# Mutations in a nanobody designed against a DUF6922 domain-containing protein

The target is a DUF6922 domain-containing protein from Bacillota.

Target sequence: MKKTIPERFKIYFWDVNIDEIDLEKHKRFVIERILNYGDHQALFWLKENYDETMIKEAVKKSRNLTRKTARFWQAYFNLSEEEMRCFTKF

Starting nanobody, numbered sequentially along the chain: QVQLQESGGGLVQAGGSLRLSCAASGTIDSIDVMGWYRQAPGKERELVAGISRDGGTGYADSVKGRFTISRDNAKNTVYLQMNSLKPEDTAVYYCAVVTVDRRPFVERYLYWGQGTQVTVSS

Predicted starting complex, target first:
């Protein structure tokens, strides 16, 4: 059976066709969206579906986190700015 | 605590229009995303439209071109203008609001309205 995003969290994906989202193929997008917009219930769901290593890598490699989201997760994972693409110019 | 007050539902003939409103009140720093869901009898609740703080919108395919979502950030209110209504639009419509608390950390909370009935007769 194919895992899908719970209906209550589809509001965080308001601008895409959610039925076309594959949790494995589009994992970076799903992680980024929930980190940027999700409530604590959505974050709990995220952690049930992706391990912390995957989430940490998304935080490090993404250029799509909002500034406030990036700063929160930087502190959470104890990352330097040099480790995060959101804060590097290149 | 956040309270959502929905209004604007009712009975309308096919081809008609309705405008739904949902005002959020209580302890609110800001609201990132607002939207409307609906649930027809015997069906699962589905997202109808959403709007971000910056004005980006999205719509379910079934309502594109007929429904318009908008928001008034000063009033913490979201609207759904529903035009060219069809019997298949009959449902309970639910407001959904994602609030943001920024101190000391960014935390988000999802709130739901009580729902307002929209009935479209043929």
């Amino acid at each position: 059976m194919k895992k899908t995003i719970p209906e209550r969290f589809k509001i965080y994906f308001w601008d895409v066709n959610i039925d076309e989202i594959d949790l494995e193929k589009h994992k970076r997008f799903v992680i980024e969206r929930i980190l940027n917009y999700g409530d604590h219930q959505a974050l709990f769901w995220l952690k049930e579906n992706y391990d912390e290593t995957m989430i940490k890598e998304a935080v490090k490699k993404s250029r799509n986190l909002t500034r406030k989201t990036a700063r929160f997760w930087q502190a959470y994972f104890n990352l330097s700015e040099e480790e995060m693409r959101c804060f590097t110019k290149f | 605590q956040v309270q959502l007050q929905e209004s604007g539902g009712g009975l309308v003939q096919a081809g008609g229009s309705l405008r739904l409103s949902c005002a959020a009140s209580g302890t609110i720093d800001s609201i990132d995303v607002m939207g409307w869901y609906r649930q027809a009898p015997g069906k699962e609740r589905e997202l109808v439209a959403g709007i971000s703080r910056d004005g980006g919108t999205g719509y379910a395919d079934s309502v594109k071109g007929r429904f318009t979502i908008s928001r008034d950030n000063a009033k913490n209110t979201v609207y759904l203008q529903m035009n060219s209504l069809k019997p298949e639009d009959t449902a309970v419509y639910y407001c959904a609001v994602v609030t943001v608390d920024r101190r000391p950390f960014v935390e988000r909370y999802l709130y739901w309205g009580q729902g307002t009935q929209v009935t479209v007769s043929s």

All structures here are computed, and every effect on binding is a prediction drawn from them rather than a measurement.

(1) G58A adds a methyl group to a CDR2 glycine that lies at the edge of contact with target W14 and D15. As a result, predicted affinity decreases, and the starting design remains the running best. The variant has no reliable pose on the target. There may be little room for a side chain here, or the backbone may need the flexibility of glycine.

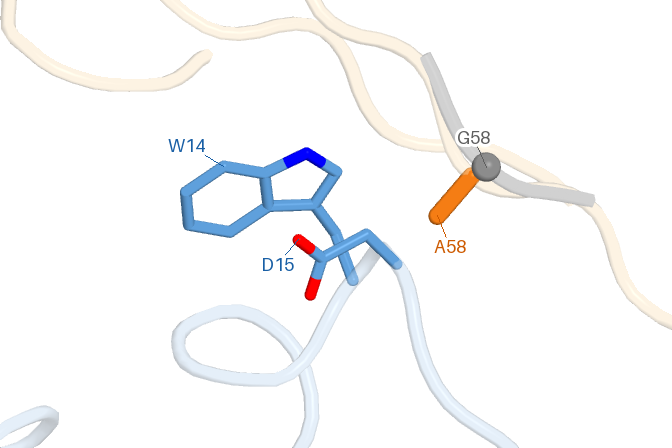
G58A laid onto the earlier design's pose near target W14 and D15, with the old side chain in gray, the new one in orange and target residues in blue. Each close-up shows one of several predicted models, with close polar atoms joined by dashes; the description keeps to bonds found in a majority of the models.

(2) G56D places an acid in CDR2, where the glycine backbone hydrogen-bonds to target W14. The modeled interaction keeps about the strength of the running best, and the mutation is not retained. D56 makes the same backbone bond and adds no contact. A main-chain bond needs no particular side chain, which probably explains the tolerance.

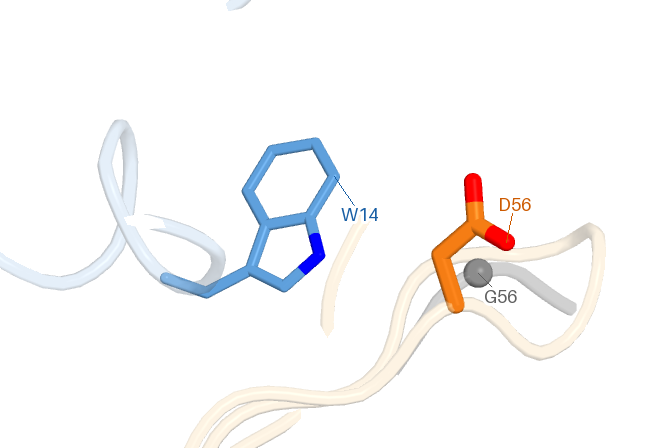
G56D with target W14.

(3) T57A shortens the next CDR2 residue, which only grazes target W14 and D15. For this variant, we'd expect binding on par with the running best's, which stays unchanged. A57 still grazes W14, so the threonine's hydroxyl and methyl groups appear to contribute little.

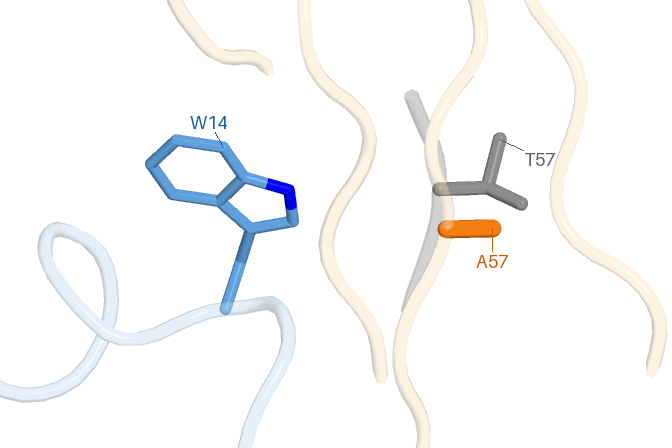
T57A with target W14.

(4) G56R, T57A and F105P are introduced together. Binder G56 has its backbone bond to target W14, T57 is marginal to the interface, and F105 in CDR3 has no consistent target contact. The predicted call is better, and all three mutations pass into the new running best. R56 keeps the backbone bond and forms a salt bridge with target D15, while binder V33 gains packing against target Y37. A57 remains marginal, and P105 makes no consistent contact. The salt bridge is a plausible source of the gain, since T57A alone is neutral, but an effect of proline on the CDR3 loop cannot be separated from it.

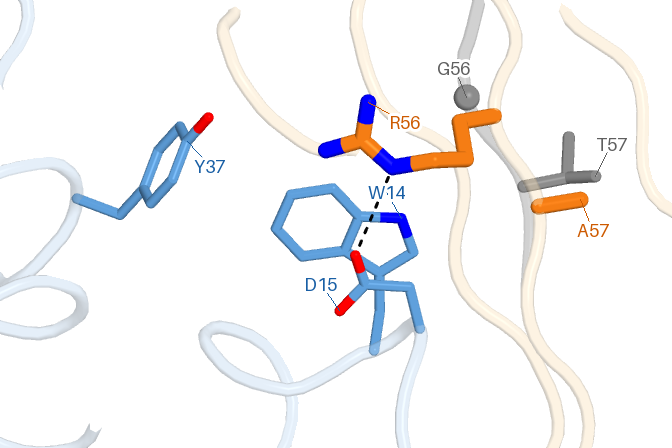
G56R and T57A with target W14, D15 and Y37.

(5) S52R replaces a small CDR2 residue that packs against target W14 with a long, charged one. With S52R introduced, the computed affinity for the target falls sharply, and the mutation is discarded. The model cannot place this variant with confidence. Arginine is probably too large for the space that serine occupies beside the tryptophan ring.

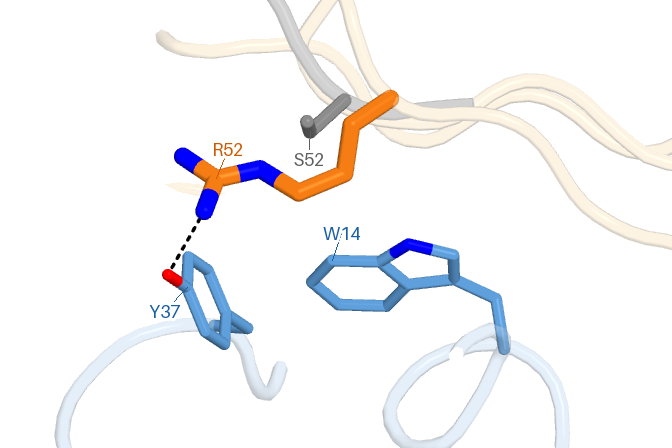
S52R with target W14 and Y37.

(6) Y59D, Y109F and L110Y alter three peripheral binder residues. Y59 in CDR2 brushes target W14, while in CDR3, Y109 brushes target D39 and L110 lies loosely against R8, I11, Y12 and D39. As a result of these mutations, predicted affinity decreases steeply, and none is kept. No dependable pose emerges. A bulkier ring at 110 could crowd the target, or an acid at 59 could disturb CDR2, but the variant does not single out a cause.

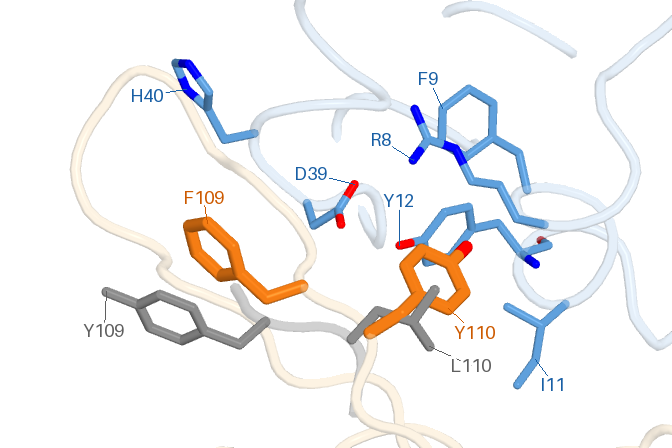
L110Y and Y109F laid onto the earlier design's pose near target R8, F9, I11, Y12, D39 and H40.

(7) V33I adds one carbon to a CDR1 side chain that packs against target I11, W14 and Y37. The modeled interaction gains strength, and the variant becomes the running best. I33 keeps those contacts and also reaches target Y12. Isoleucine retains the branched, nonpolar character of valine and seems to fill this hydrophobic patch more completely.

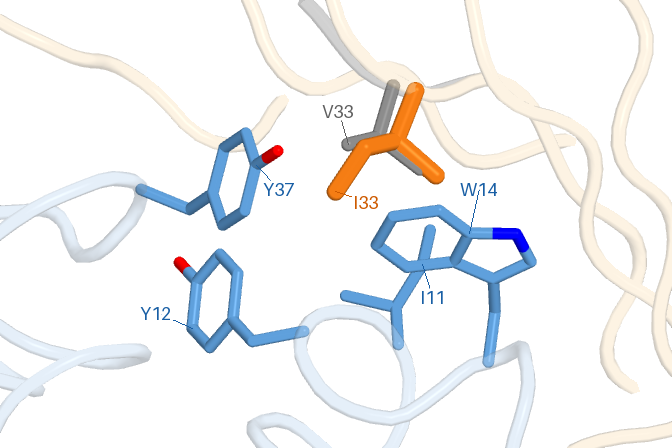
V33I with target I11, Y12, W14 and Y37.

(8) I33F enlarges the same binder position, now in contact with target I11, Y12, W14 and Y37. For this variant, we'd expect binding to be much weaker than the running best's, so isoleucine stays. The phenylalanine variant has no well-defined pose. Taken with V33I, this suggests a size limit: the patch accepts one more aliphatic carbon but not a rigid aromatic ring.

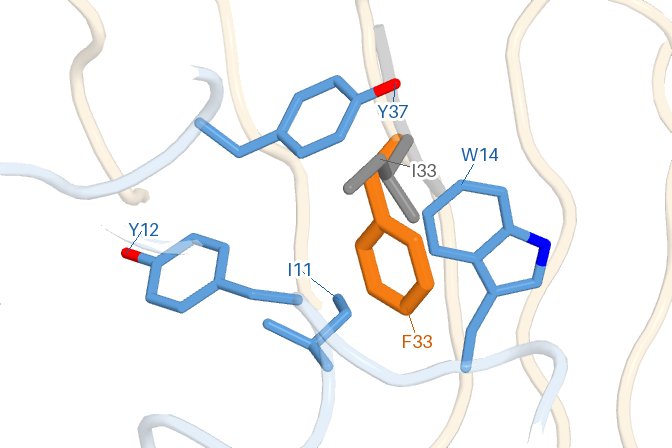
I33F laid onto the earlier design's pose near target I11, Y12, W14 and Y37.

(9) V100T exchanges a methyl group for a hydroxyl at a CDR3 position with no persistent target contact. The predicted call is better, and T100 joins the running best. Threonine makes no persistent contact either, but nearby binder V98 adds target Y37 to its packing against I11 and Y12. A small shift of the loop may be responsible, although the contacts at position 100 do not explain the gain.

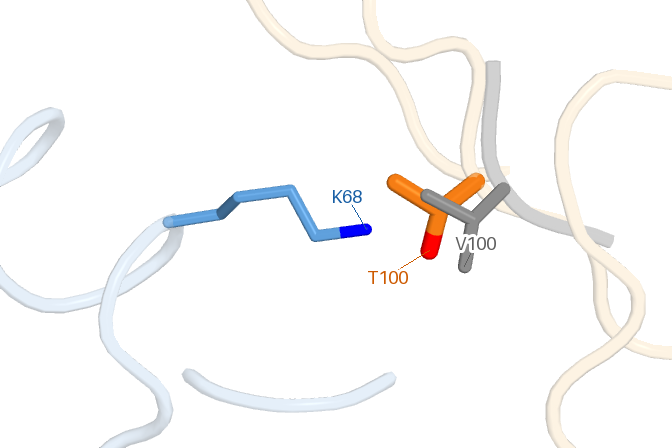
V100T with target K68.

(10) G50Y, S52W and R56E all fall in CDR2. Binder G50 skims target W14, and S52 packs against it. R56 bonds to W14 through its backbone and pairs with target D15, while lying near the like-charged target R33. With these mutations introduced, modeled affinity drops far below that of the running best, and all are set aside. The variant cannot be positioned reliably. Two large rings probably crowd W14, and glutamate cannot form the salt bridge with D15. Their separate effects are unknown, and the earlier tolerance of G56D cautions against blaming the acid alone.

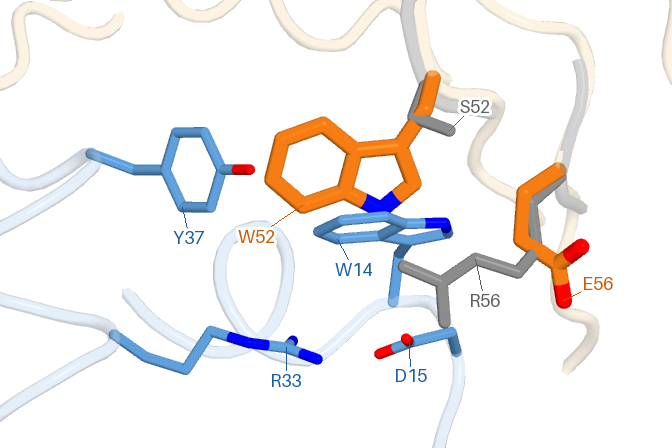
S52W and R56E laid onto the earlier design's pose near target W14, D15, R33 and Y37.

(11) G35A, R102Y and L110F span CDR1 and CDR3. Binder G35 is in faint contact with target I11, R102 packs against target K68 despite their shared charge, and L110 now packs against target R8. As a result of the three mutations, predicted affinity decreases greatly, and the running best stands. A35 and Y102 keep the same neighbors, but F110 packs against I11 instead of R8. Binder L47 gains contact with target W14, and binder R108 gains hydrogen bonds to the backbone of target L35 and G38. However, the binder's framework Y37 loses its hydrogen bonds to the backbone of target E7, R8 and I11. That loss likely outweighs the gains. Added bulk at 35 or 110 could displace this target helix, but neither change is tested alone.

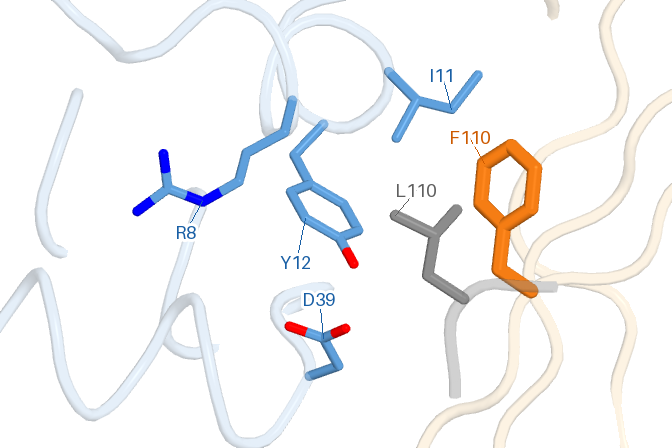
L110F with target R8, I11, Y12 and D39.

(12) Y59R puts a positive charge at a CDR2 position that only brushes target W14. The modeled interaction roughly keeps the strength of the running best, and the mutation is not adopted. R59 is just as peripheral and finds no charged partner. The target seems to have little need for an aromatic ring here.

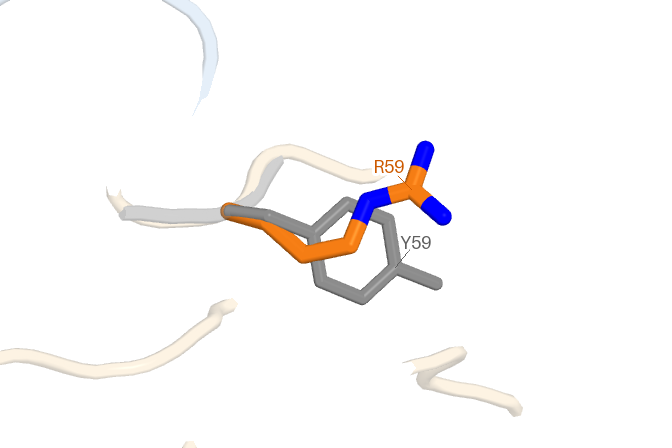
Y59R, with no target residue close enough to be drawn.

(13) E107L replaces a CDR3 glutamate that hydrogen-bonds to target H40. For this variant, we'd expect binding comparable to the running best's, and E107 remains. L107 gives up the hydrogen bond and packs against target T69 and F72, while binder D29 forms a salt bridge with target K68. The new contacts appear to offset the lost one.

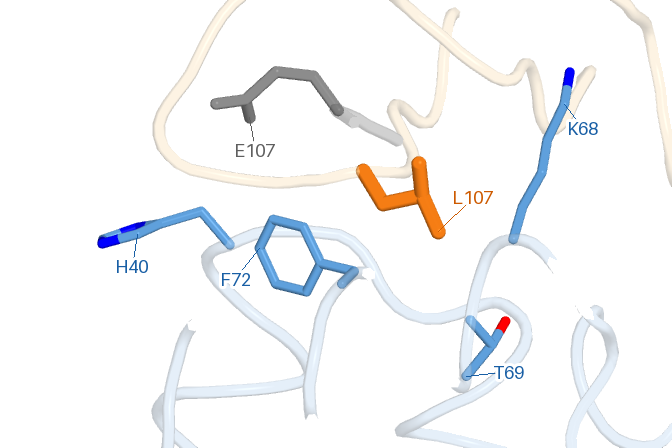
E107L with target H40, K68, T69 and F72.

(14) R108Y changes a well-connected CDR3 residue. The arginine hydrogen-bonds to the backbone of target N36 and to T69, and packs against target N36, Y37 and G38. The predicted call is worse, and R108 is retained. Y108 preserves the hydrogen bonds and the packing on N36 and Y37, but loses contact with G38. A flexible arginine may follow this surface more closely than a ring does, and its charge may suit the end of the target helix and the nearby acidic D39.

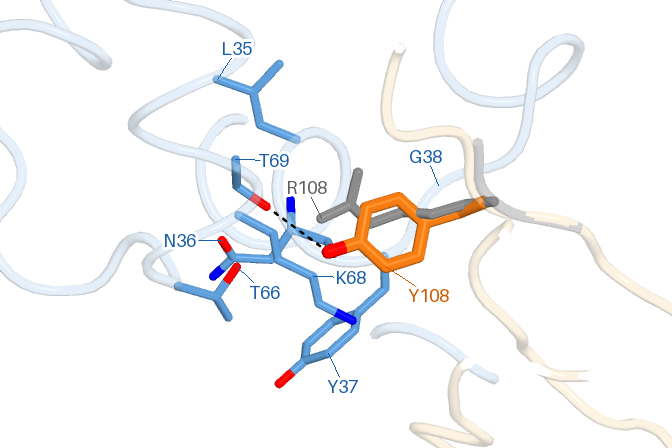
R108Y with target L35, N36, Y37, G38, T66, K68 and T69.

(15) S52N makes a modest enlargement of the binder serine that packs against target W14. With S52N introduced, computed affinity holds about steady, and the serine is kept. N52 also packs against W14, and binder R56 is no longer close to target R33, with no evident benefit. Alongside S52R, this suggests room for a compact polar residue but not a long, charged one.

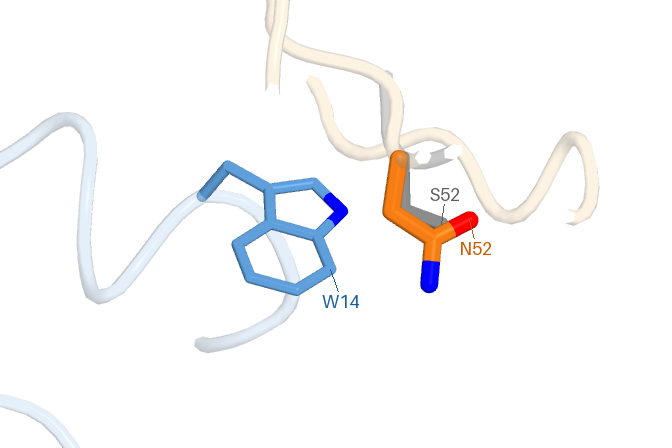
S52N with target W14.

(16) R102Q removes the positive charge from the CDR3 residue that packs against target K68. As a result, predicted affinity holds, and the running best is unchanged. Q102 keeps the packing and hydrogen-bonds to K68. Replacing a like-charge pairing with a hydrogen bond might be expected to help, but water may screen these flexible side chains enough that little is gained.

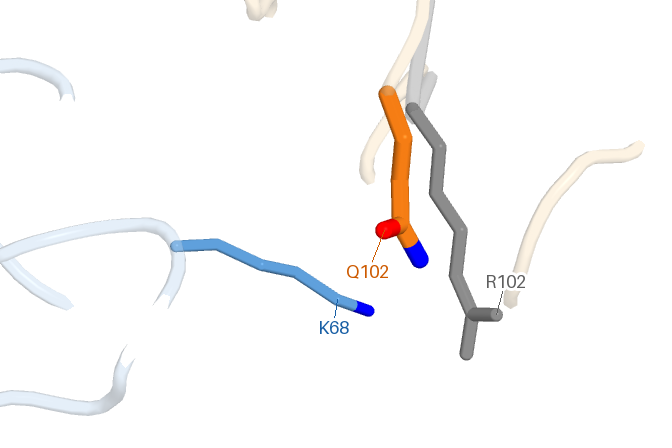
R102Q with target K68.

The best design overall is variant 9, which carries V33I, G56R, T57A, V100T and F105P. It has a confidently modeled interface and is predicted to bind far better than the starting nanobody.

Final sequence: QVQLQESGGGLVQAGGSLRLSCAASGTIDSIDIMGWYRQAPGKERELVAGISRDGRAGYADSVKGRFTISRDNAKNTVYLQMNSLKPEDTAVYYCAVVTTDRRPPVERYLYWGQGTQVTVSS

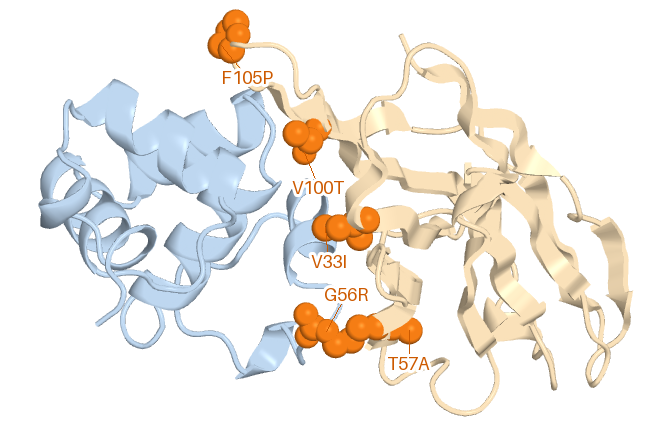
The final complex, with the target in pale blue, the binder in pale orange and the side chains that differ from the start as orange spheres.

The predictions favor a binder that closely covers the hydrophobic patch formed by target I11, Y12, W14 and Y37. Binder position 33 does best with a branched aliphatic side chain, isoleucine over valine, supported by V98 and framework L47. The binder's Y37 should keep its hydrogen bonds to the target backbone at E7, R8 and I11. Beside target W14, the models prefer glycine at binder position 58, serine or asparagine at 52, and a backbone hydrogen bond from 56, where arginine also reaches target D15. Arginine is preferred to tyrosine at binder position 108, against target N36 to G38 and T69. Binder T100 is favored without a direct contact, while positions 57, 59, 102 and 107 each tolerate a quite different side chain.

The main thing the predictions disfavor is excess bulk around the central patch, such as phenylalanine at binder position 33, arginine at 52 or even alanine at 58. Aromatic rings at 50, 52 and 110 also warrant caution, although they appear only in combination with other mutations.